# Nanobody swaps against a nonstructural protein

Target, a nonstructural protein: MIYFIYAIYDRISGTYTEPHLEYNDGCAQRWFESILNGSKFRHSDFDLIQLGEYNVNTGALVPLKQKEVIMVGADNG

Starting nanobody, numbered sequentially along the chain: EVQLVESGGGLVRAGGSLRLSCAASLRTFRFSRYPAGWFRQDPGKEREFVAAIARNGVYTSYPDSVKGRFTISKDNARNAVYLQMNNLKPEDTAVYYCAVFKWDPERDKPEWYWGQGTQVTVSS

This is the structural model for those sequences.
Amino acid sequence: MIYFIYAIYDRISGTYTEPHLEYNDGCAQRWFESILNGSKFRHSDFDLIQLGEYNVNTGALVPLKQKEVIMVGADNG
Amino acid sequence: EVQLVESGGGLVRAGGSLRLSCAASLRTFRFSRYPAGWFRQDPGKEREFVAAIARNGVYTSYPDSVKGRFTISKDNARNAVYLQMNNLKPEDTAVYYCAVFKWDPERDKPEWYWGQGTQVTVSS
């Protein structure tokens, strides 16, 4: 079984959150929204990034050749 | 390099509707790989965010100024992105840009990549 590795990119600091495993993009998007809604920062400062894969059967951790953007943060203004 | 081409703009009376379409010139480009969005710009001002849609086509976002009136969608089978604009107002008059949000290897961060734009004019 493959989990995907996601992180939130902060455009202001240029840094990523600690990685977070999710089953698919939909689960990652729900997590992303929950983190942003709990913060005081502008949502548009952040992006949801996919970094790689994790195989729960083998323990293999495989980075993507290139990071992929899943979702842009957007303010509900 | 991919080129995004918008279509469907034009002149419409207030209260009317328009549907904008966005296509890619490059045959190998797939909208299914990227988040997409629509922006608009008045002369002399910065581009304003209008709509965004996640890579999987499910999660969308809008500013309050267009929420409930505009709908972004993507059709992966047709490899296209759309903006349905309803109940248009004179203040919606602008050049509308399709965009994709993708990794820029030179800058090592995600960036918006813009289309050429299409004019939308809403008369009172």

All structures and binding effects described here came from computation, not from measurement.

## R55M and F101E

The starting nanobody was the first reference. Its CDR2 residue R55 formed salt bridges with target D25 and E68 and hydrogen bonds with Q50 and the I70 backbone. In CDR3, F101 lay against target R11, D47, V69 and V72. With both swapped, the mutant ranked worse. It could not be placed reliably on the target. Methionine cannot form salt bridges, and glutamate may have been repelled by D47.

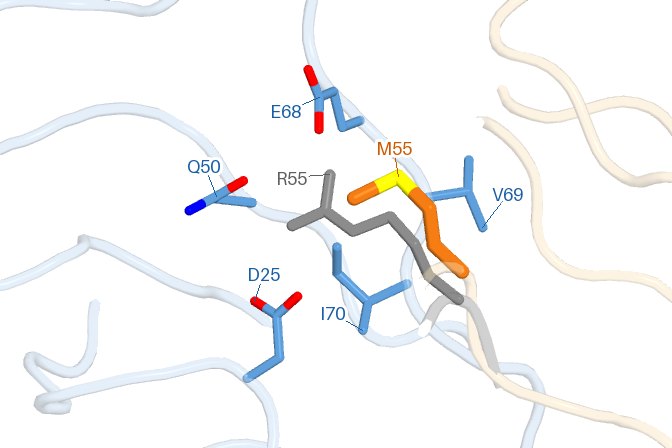
R55M near target D25, Q50, E68 and I70, with the old side chain gray, the new one orange and target residues blue. Each close-up shows one of several predicted models, with close polar atoms joined by dashes; the discussion ignores those that don't recur across predictions.

## A54S and R55I

Binder A54 rested on target M71, next to R55 and its polar network. This mutant was expected to be a far weaker binder. Its position on the target was uncertain. Isoleucine probably left D25 and E68 without a partner, though the more polar serine may have contributed.

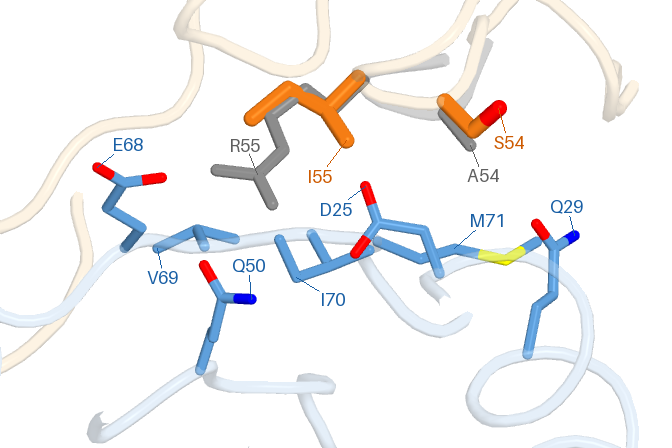
A54S and R55I with target D25, E68, I70 and M71.

## R55P, Y59K and P110L

Besides R55, these swaps replaced binder Y59, which touched target Q29, E33 and M71, and CDR3 residue P110, which touched target Y9. The ranking was far worse. No dependable complex emerged. Proline lacks both arginine's charge and a backbone NH, so it could have disrupted the pairing with I70 as well, but no swap was isolated.

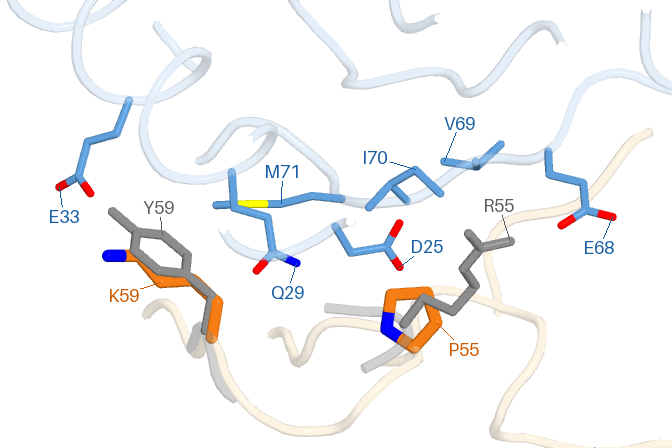
R55P and Y59K, laid onto the reference pose, with target D25, E33, E68 and I70.

## Y59R and S61E

In CDR2, Y59 covered target Q29, E33 and M71, while S61 only grazed target A74. The mutant ranked about the same, and the reference stayed. R59 formed a salt bridge with E33 and E61 reached M71 and A74, but binder N56 lost its hydrogen bond to Q29. Gains and losses may have cancelled.

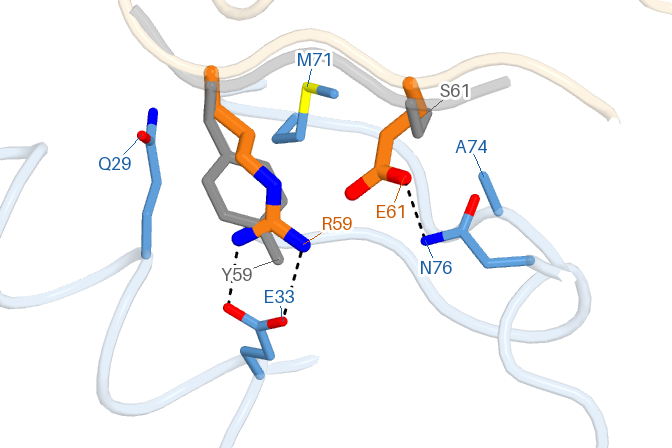
Y59R and S61E with target Q29, E33, M71 and A74.

## R55D and N56T

Binder R55 paired with the target's acidic D25 and E68, and its neighbor N56 hydrogen-bonded to target Q29. A weaker binder was expected from these swaps. The binding mode was unresolved, but placing aspartate among acids plausibly turned attraction into repulsion.

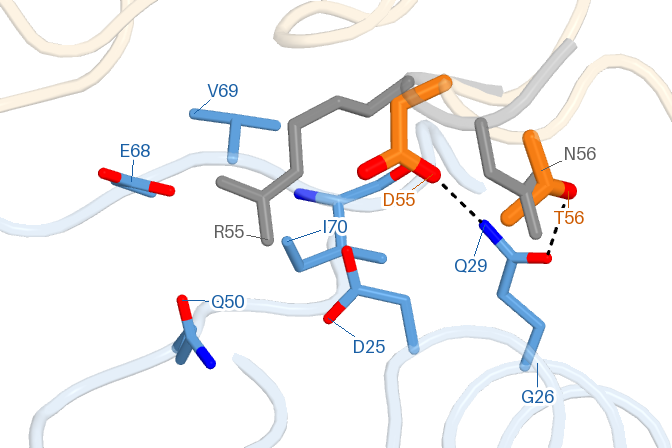
R55D and N56T with target D25, Q29, Q50 and E68.

## Y59H and W103D

Binder Y59 sat against target Q29, E33 and M71, and W103 in CDR3 against target I49, Q66 and K67. Together the swaps ranked worse. The mutant had no trustworthy placement. Trading a broad aromatic ring for a small acid may have removed useful surface contact, although histidine's share could not be separated.

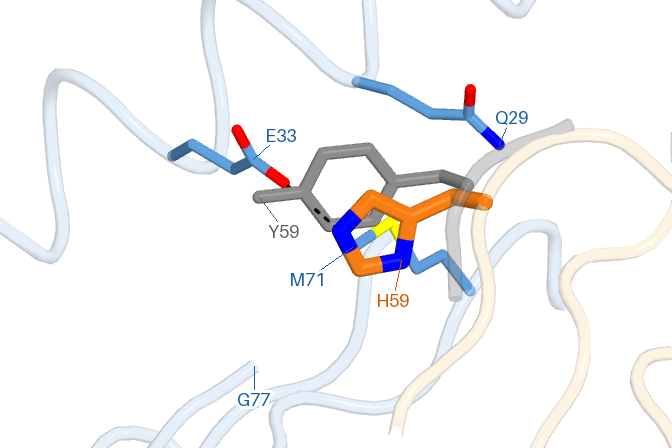
Y59H with target Q29, E33 and M71.

## F101K and P105L

In CDR3, F101 met target R11, D47, V69 and V72, while P105 just brushed target Q66. This mutant was expected to be a far stronger binder and became the reference.

K101 formed a salt bridge with D47 and still touched both valines, while L105 settled against Q66. Binder P35 also gained M71 and V72, and P110 gained D47. Lysine likely suited this mixed patch because its carbon chain could cover the valines while its tip paired with the acid. The leucine may have helped too.

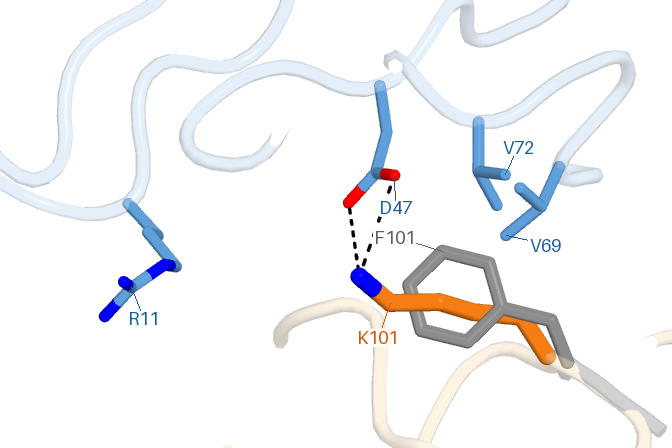
F101K with target R11, D47, V69 and V72.

## R33P and N56I

In CDR1, R33 formed a salt bridge with target E68, and in CDR2, N56 hydrogen-bonded to target Q29. Against the new reference, the mutant ranked worse. P33 only skimmed V69, and I56 leaned on D25. Nonpolar contact apparently did not make up for the lost polar bonds.

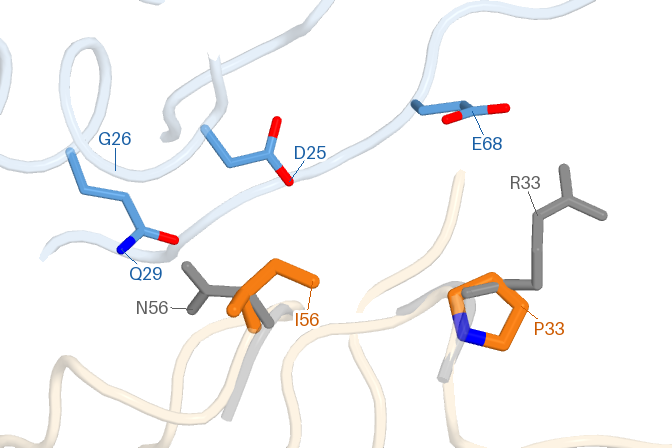
R33P and N56I with target D25, G26, Q29 and E68.

## K101W and P110I

Binder K101 paired with target D47 and touched V69 and V72, while P110 contacted target Y9, D47 and V69. The result was expected to be a weaker binder. W101 kept only V72, and I110 no longer reached Y9. Elsewhere, binder R55 lost its salt bridge with E68 and N56 its bond to Q29. A new salt bridge from binder D108 to target K67 seemingly did not compensate.

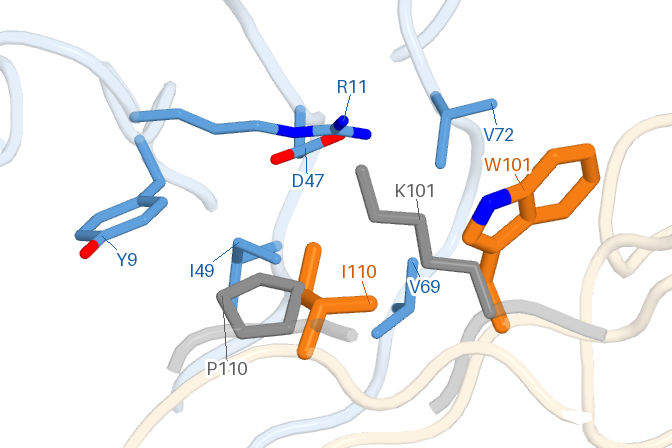
K101W and P110I with target Y9, D47, V69 and V72.

## R55V and K101F

These swaps replaced binder R55, the partner of target D25 and E68, and returned K101, the partner of target D47, to phenylalanine. The mutant ranked far worse. It could not be docked with confidence, probably because acidic sites on the target lost their positive partners at both positions.

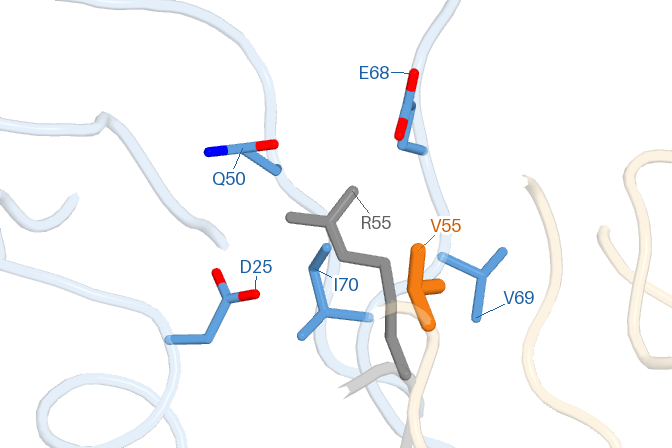
R55V with target D25, Q50, E68 and I70.

## V58Q and Y59H

In CDR2, V58 had no lasting target contact, and Y59 touched target Q29, E33 and M71. This pair ranked better and was carried into the reference.

H59 hydrogen-bonded to E33 while staying against M71, and Q58 lightly touched G26 and Q29. Binder N56 gained contact with D25, and framework D64 made a backbone hydrogen bond with target N76. The smaller polar ring may have suited E33. Histidine had also appeared in the lower-ranked mutant with W103D, which suggested that the aspartate was the liability there, although the backgrounds differed.

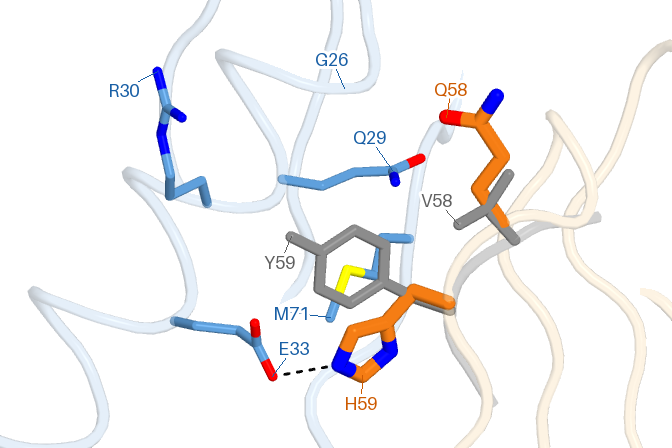
V58Q and Y59H with target G26, Q29, E33 and M71.

## R55W, N56H and L105M

Binder R55 held target D25, Q50, E68 and I70, N56 met D25 and Q29, and L105 lay on Q66. The expectation for this mutant was a far weaker binder. No reliable arrangement was found. Tryptophan's bulk was probably no substitute for arginine's charge, though the other swaps could have added to the loss.

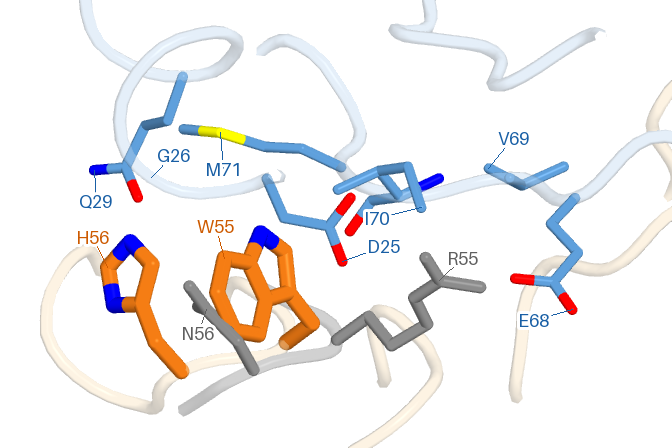
R55W and N56H with target D25, Q29, E68 and I70.

## Y34V, W103Y and L105A

In CDR1, Y34 made no consistent target contact. In CDR3, W103 touched target Y16, I49, Q66 and K67, and L105 touched Q66. The mutant was expected to be a stronger binder, and it replaced the reference.

Y103 kept Q66 and K67, while V34 and A105 only grazed V69 and Q66, respectively. Binder D64 lost its bond to N76, K101 lost V69 and P110 lost D47. These reduced contacts did not explain the gain, but a large side chain at 105 appeared dispensable.

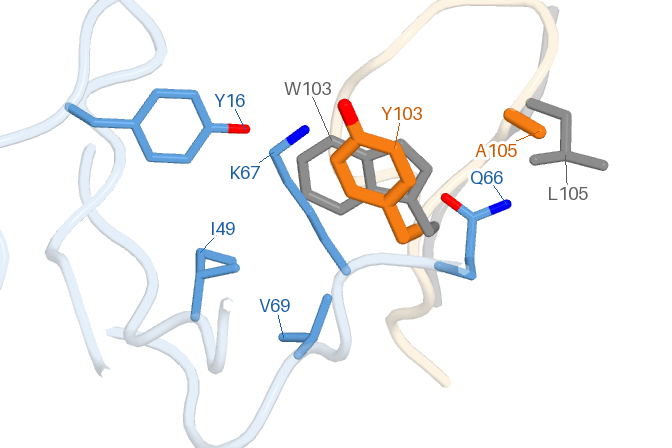
W103Y and L105A with target Y16, I49, Q66 and K67.

## Y103R and D108G

Binder Y103 rested against target Q66 and K67, and nearby D108 made slight contact with K67. These swaps ranked far worse. R103 brought its positive charge close to K67, and G108 merely brushed Y16. Repulsion was a likely cause, perhaps compounded by removing the nearby acid and loosening the loop with glycine.

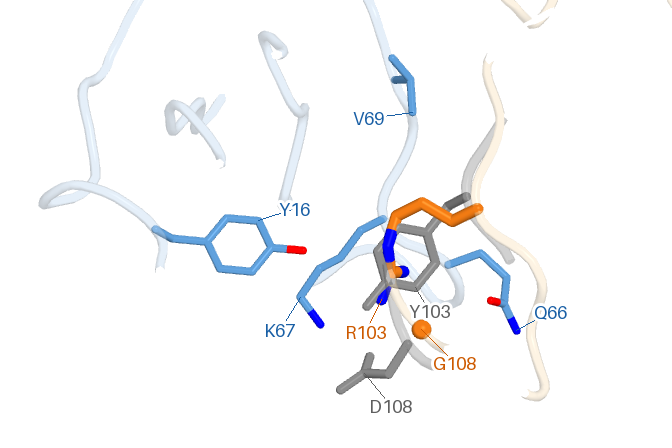
Y103R and D108G with target Y16, Q66 and K67.

## H59Y, K101R and K102G

Binder H59 bonded to target E33 and touched M71, K101 paired with D47, and K102 skimmed V69. Expected binding was about unchanged, so the reference was kept. R101 preserved the D47 salt bridge, suggesting that either basic residue could serve. Y59 shifted to G26 and Q29, and G102 still skimmed V69. New bonds from binder Y103 to target Y16 and from D108 to K67 may have offset the lost hydrogen bonds to E33 and Q29.

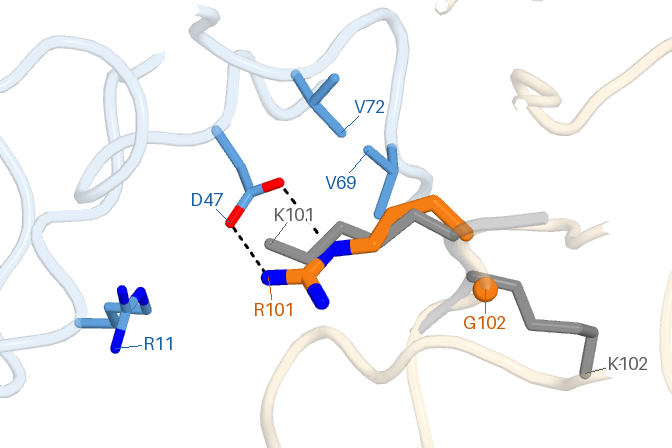
K101R and K102G with target R11, D47, V69 and V72.

## P35L and R55H

In CDR1, P35 lay along the target strand from V69 to V72, and R55 bonded to the same strand and to D25. The mutant ranked far worse. Its pose was unreliable. Histidine is shorter than arginine and mostly uncharged, and leucine may have crowded the strand.

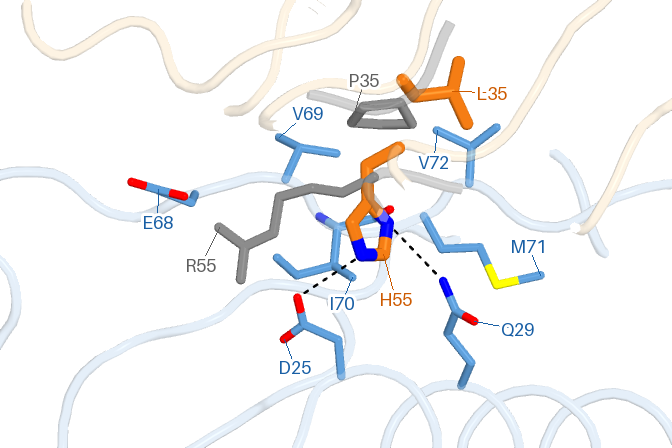
P35L and R55H with target D25 and E68 through V72.

## K101N and Y103S

Binder K101 held the salt bridge with target D47, and Y103 covered target Q66 and K67. A far weaker binder was expected. N101 hydrogen-bonded to D47 and S103 to the K67 backbone, while binder K109 lost target Y9. Small neutral side chains apparently could not replace a charge pair and an aromatic surface.

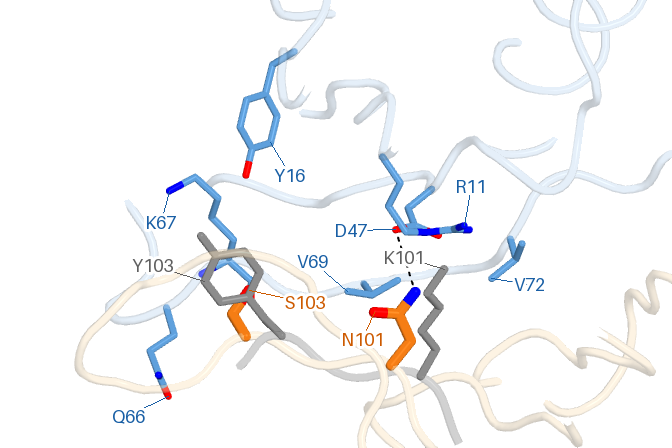
K101N and Y103S with target D47, Q66, K67 and V69.

## The final design

The best design overall was the reference reached with Y34V, W103Y and L105A. Relative to the start it carried Y34V, V58Q, Y59H, F101K, W103Y and P105A. It ranked far better, and its interface was predicted with confidence.

Final nanobody: EVQLVESGGGLVRAGGSLRLSCAASLRTFRFSRVPAGWFRQDPGKEREFVAAIARNGQHTSYPDSVKGRFTISKDNARNAVYLQMNNLKPEDTAVYYCAVKKYDAERDKPEWYWGQGTQVTVSS

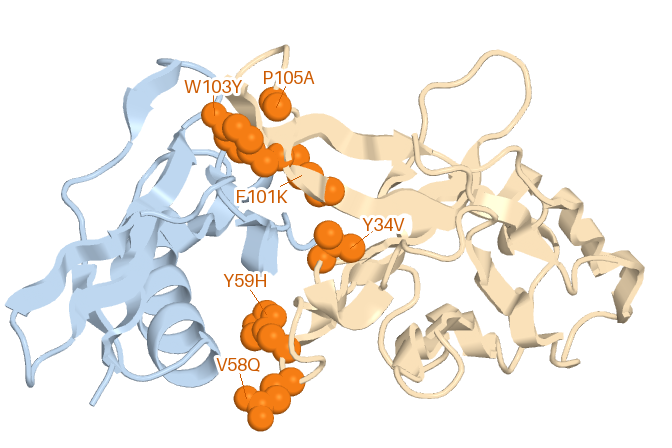
The final complex, with the target pale blue, the binder pale orange and side chains that differ from the start as orange spheres.

## What this target wants

The predictions favored positive side chains facing the target's acids: arginine at binder position 55 for D25 and E68, arginine at 33 for E68, and lysine or arginine at 101 for D47. Every mutant lacking R55 ranked lower and lost a reliable pose, although each carried other swaps too.

The best designs also covered the target's V69 to V72 strand with binder P35, A54 and W112, and kept P110 against target Y9. They paired binder N56 with target Q29, and H59 with E33, though position 59 tolerated tyrosine and arginine in some combinations. At 103, the predictions favored an aromatic ring against target Q66 and K67.

They argued against replacing R55, placing acids opposite target D25, E68 or D47, giving up the positive charge at 101, and putting a small or positively charged side chain at 103.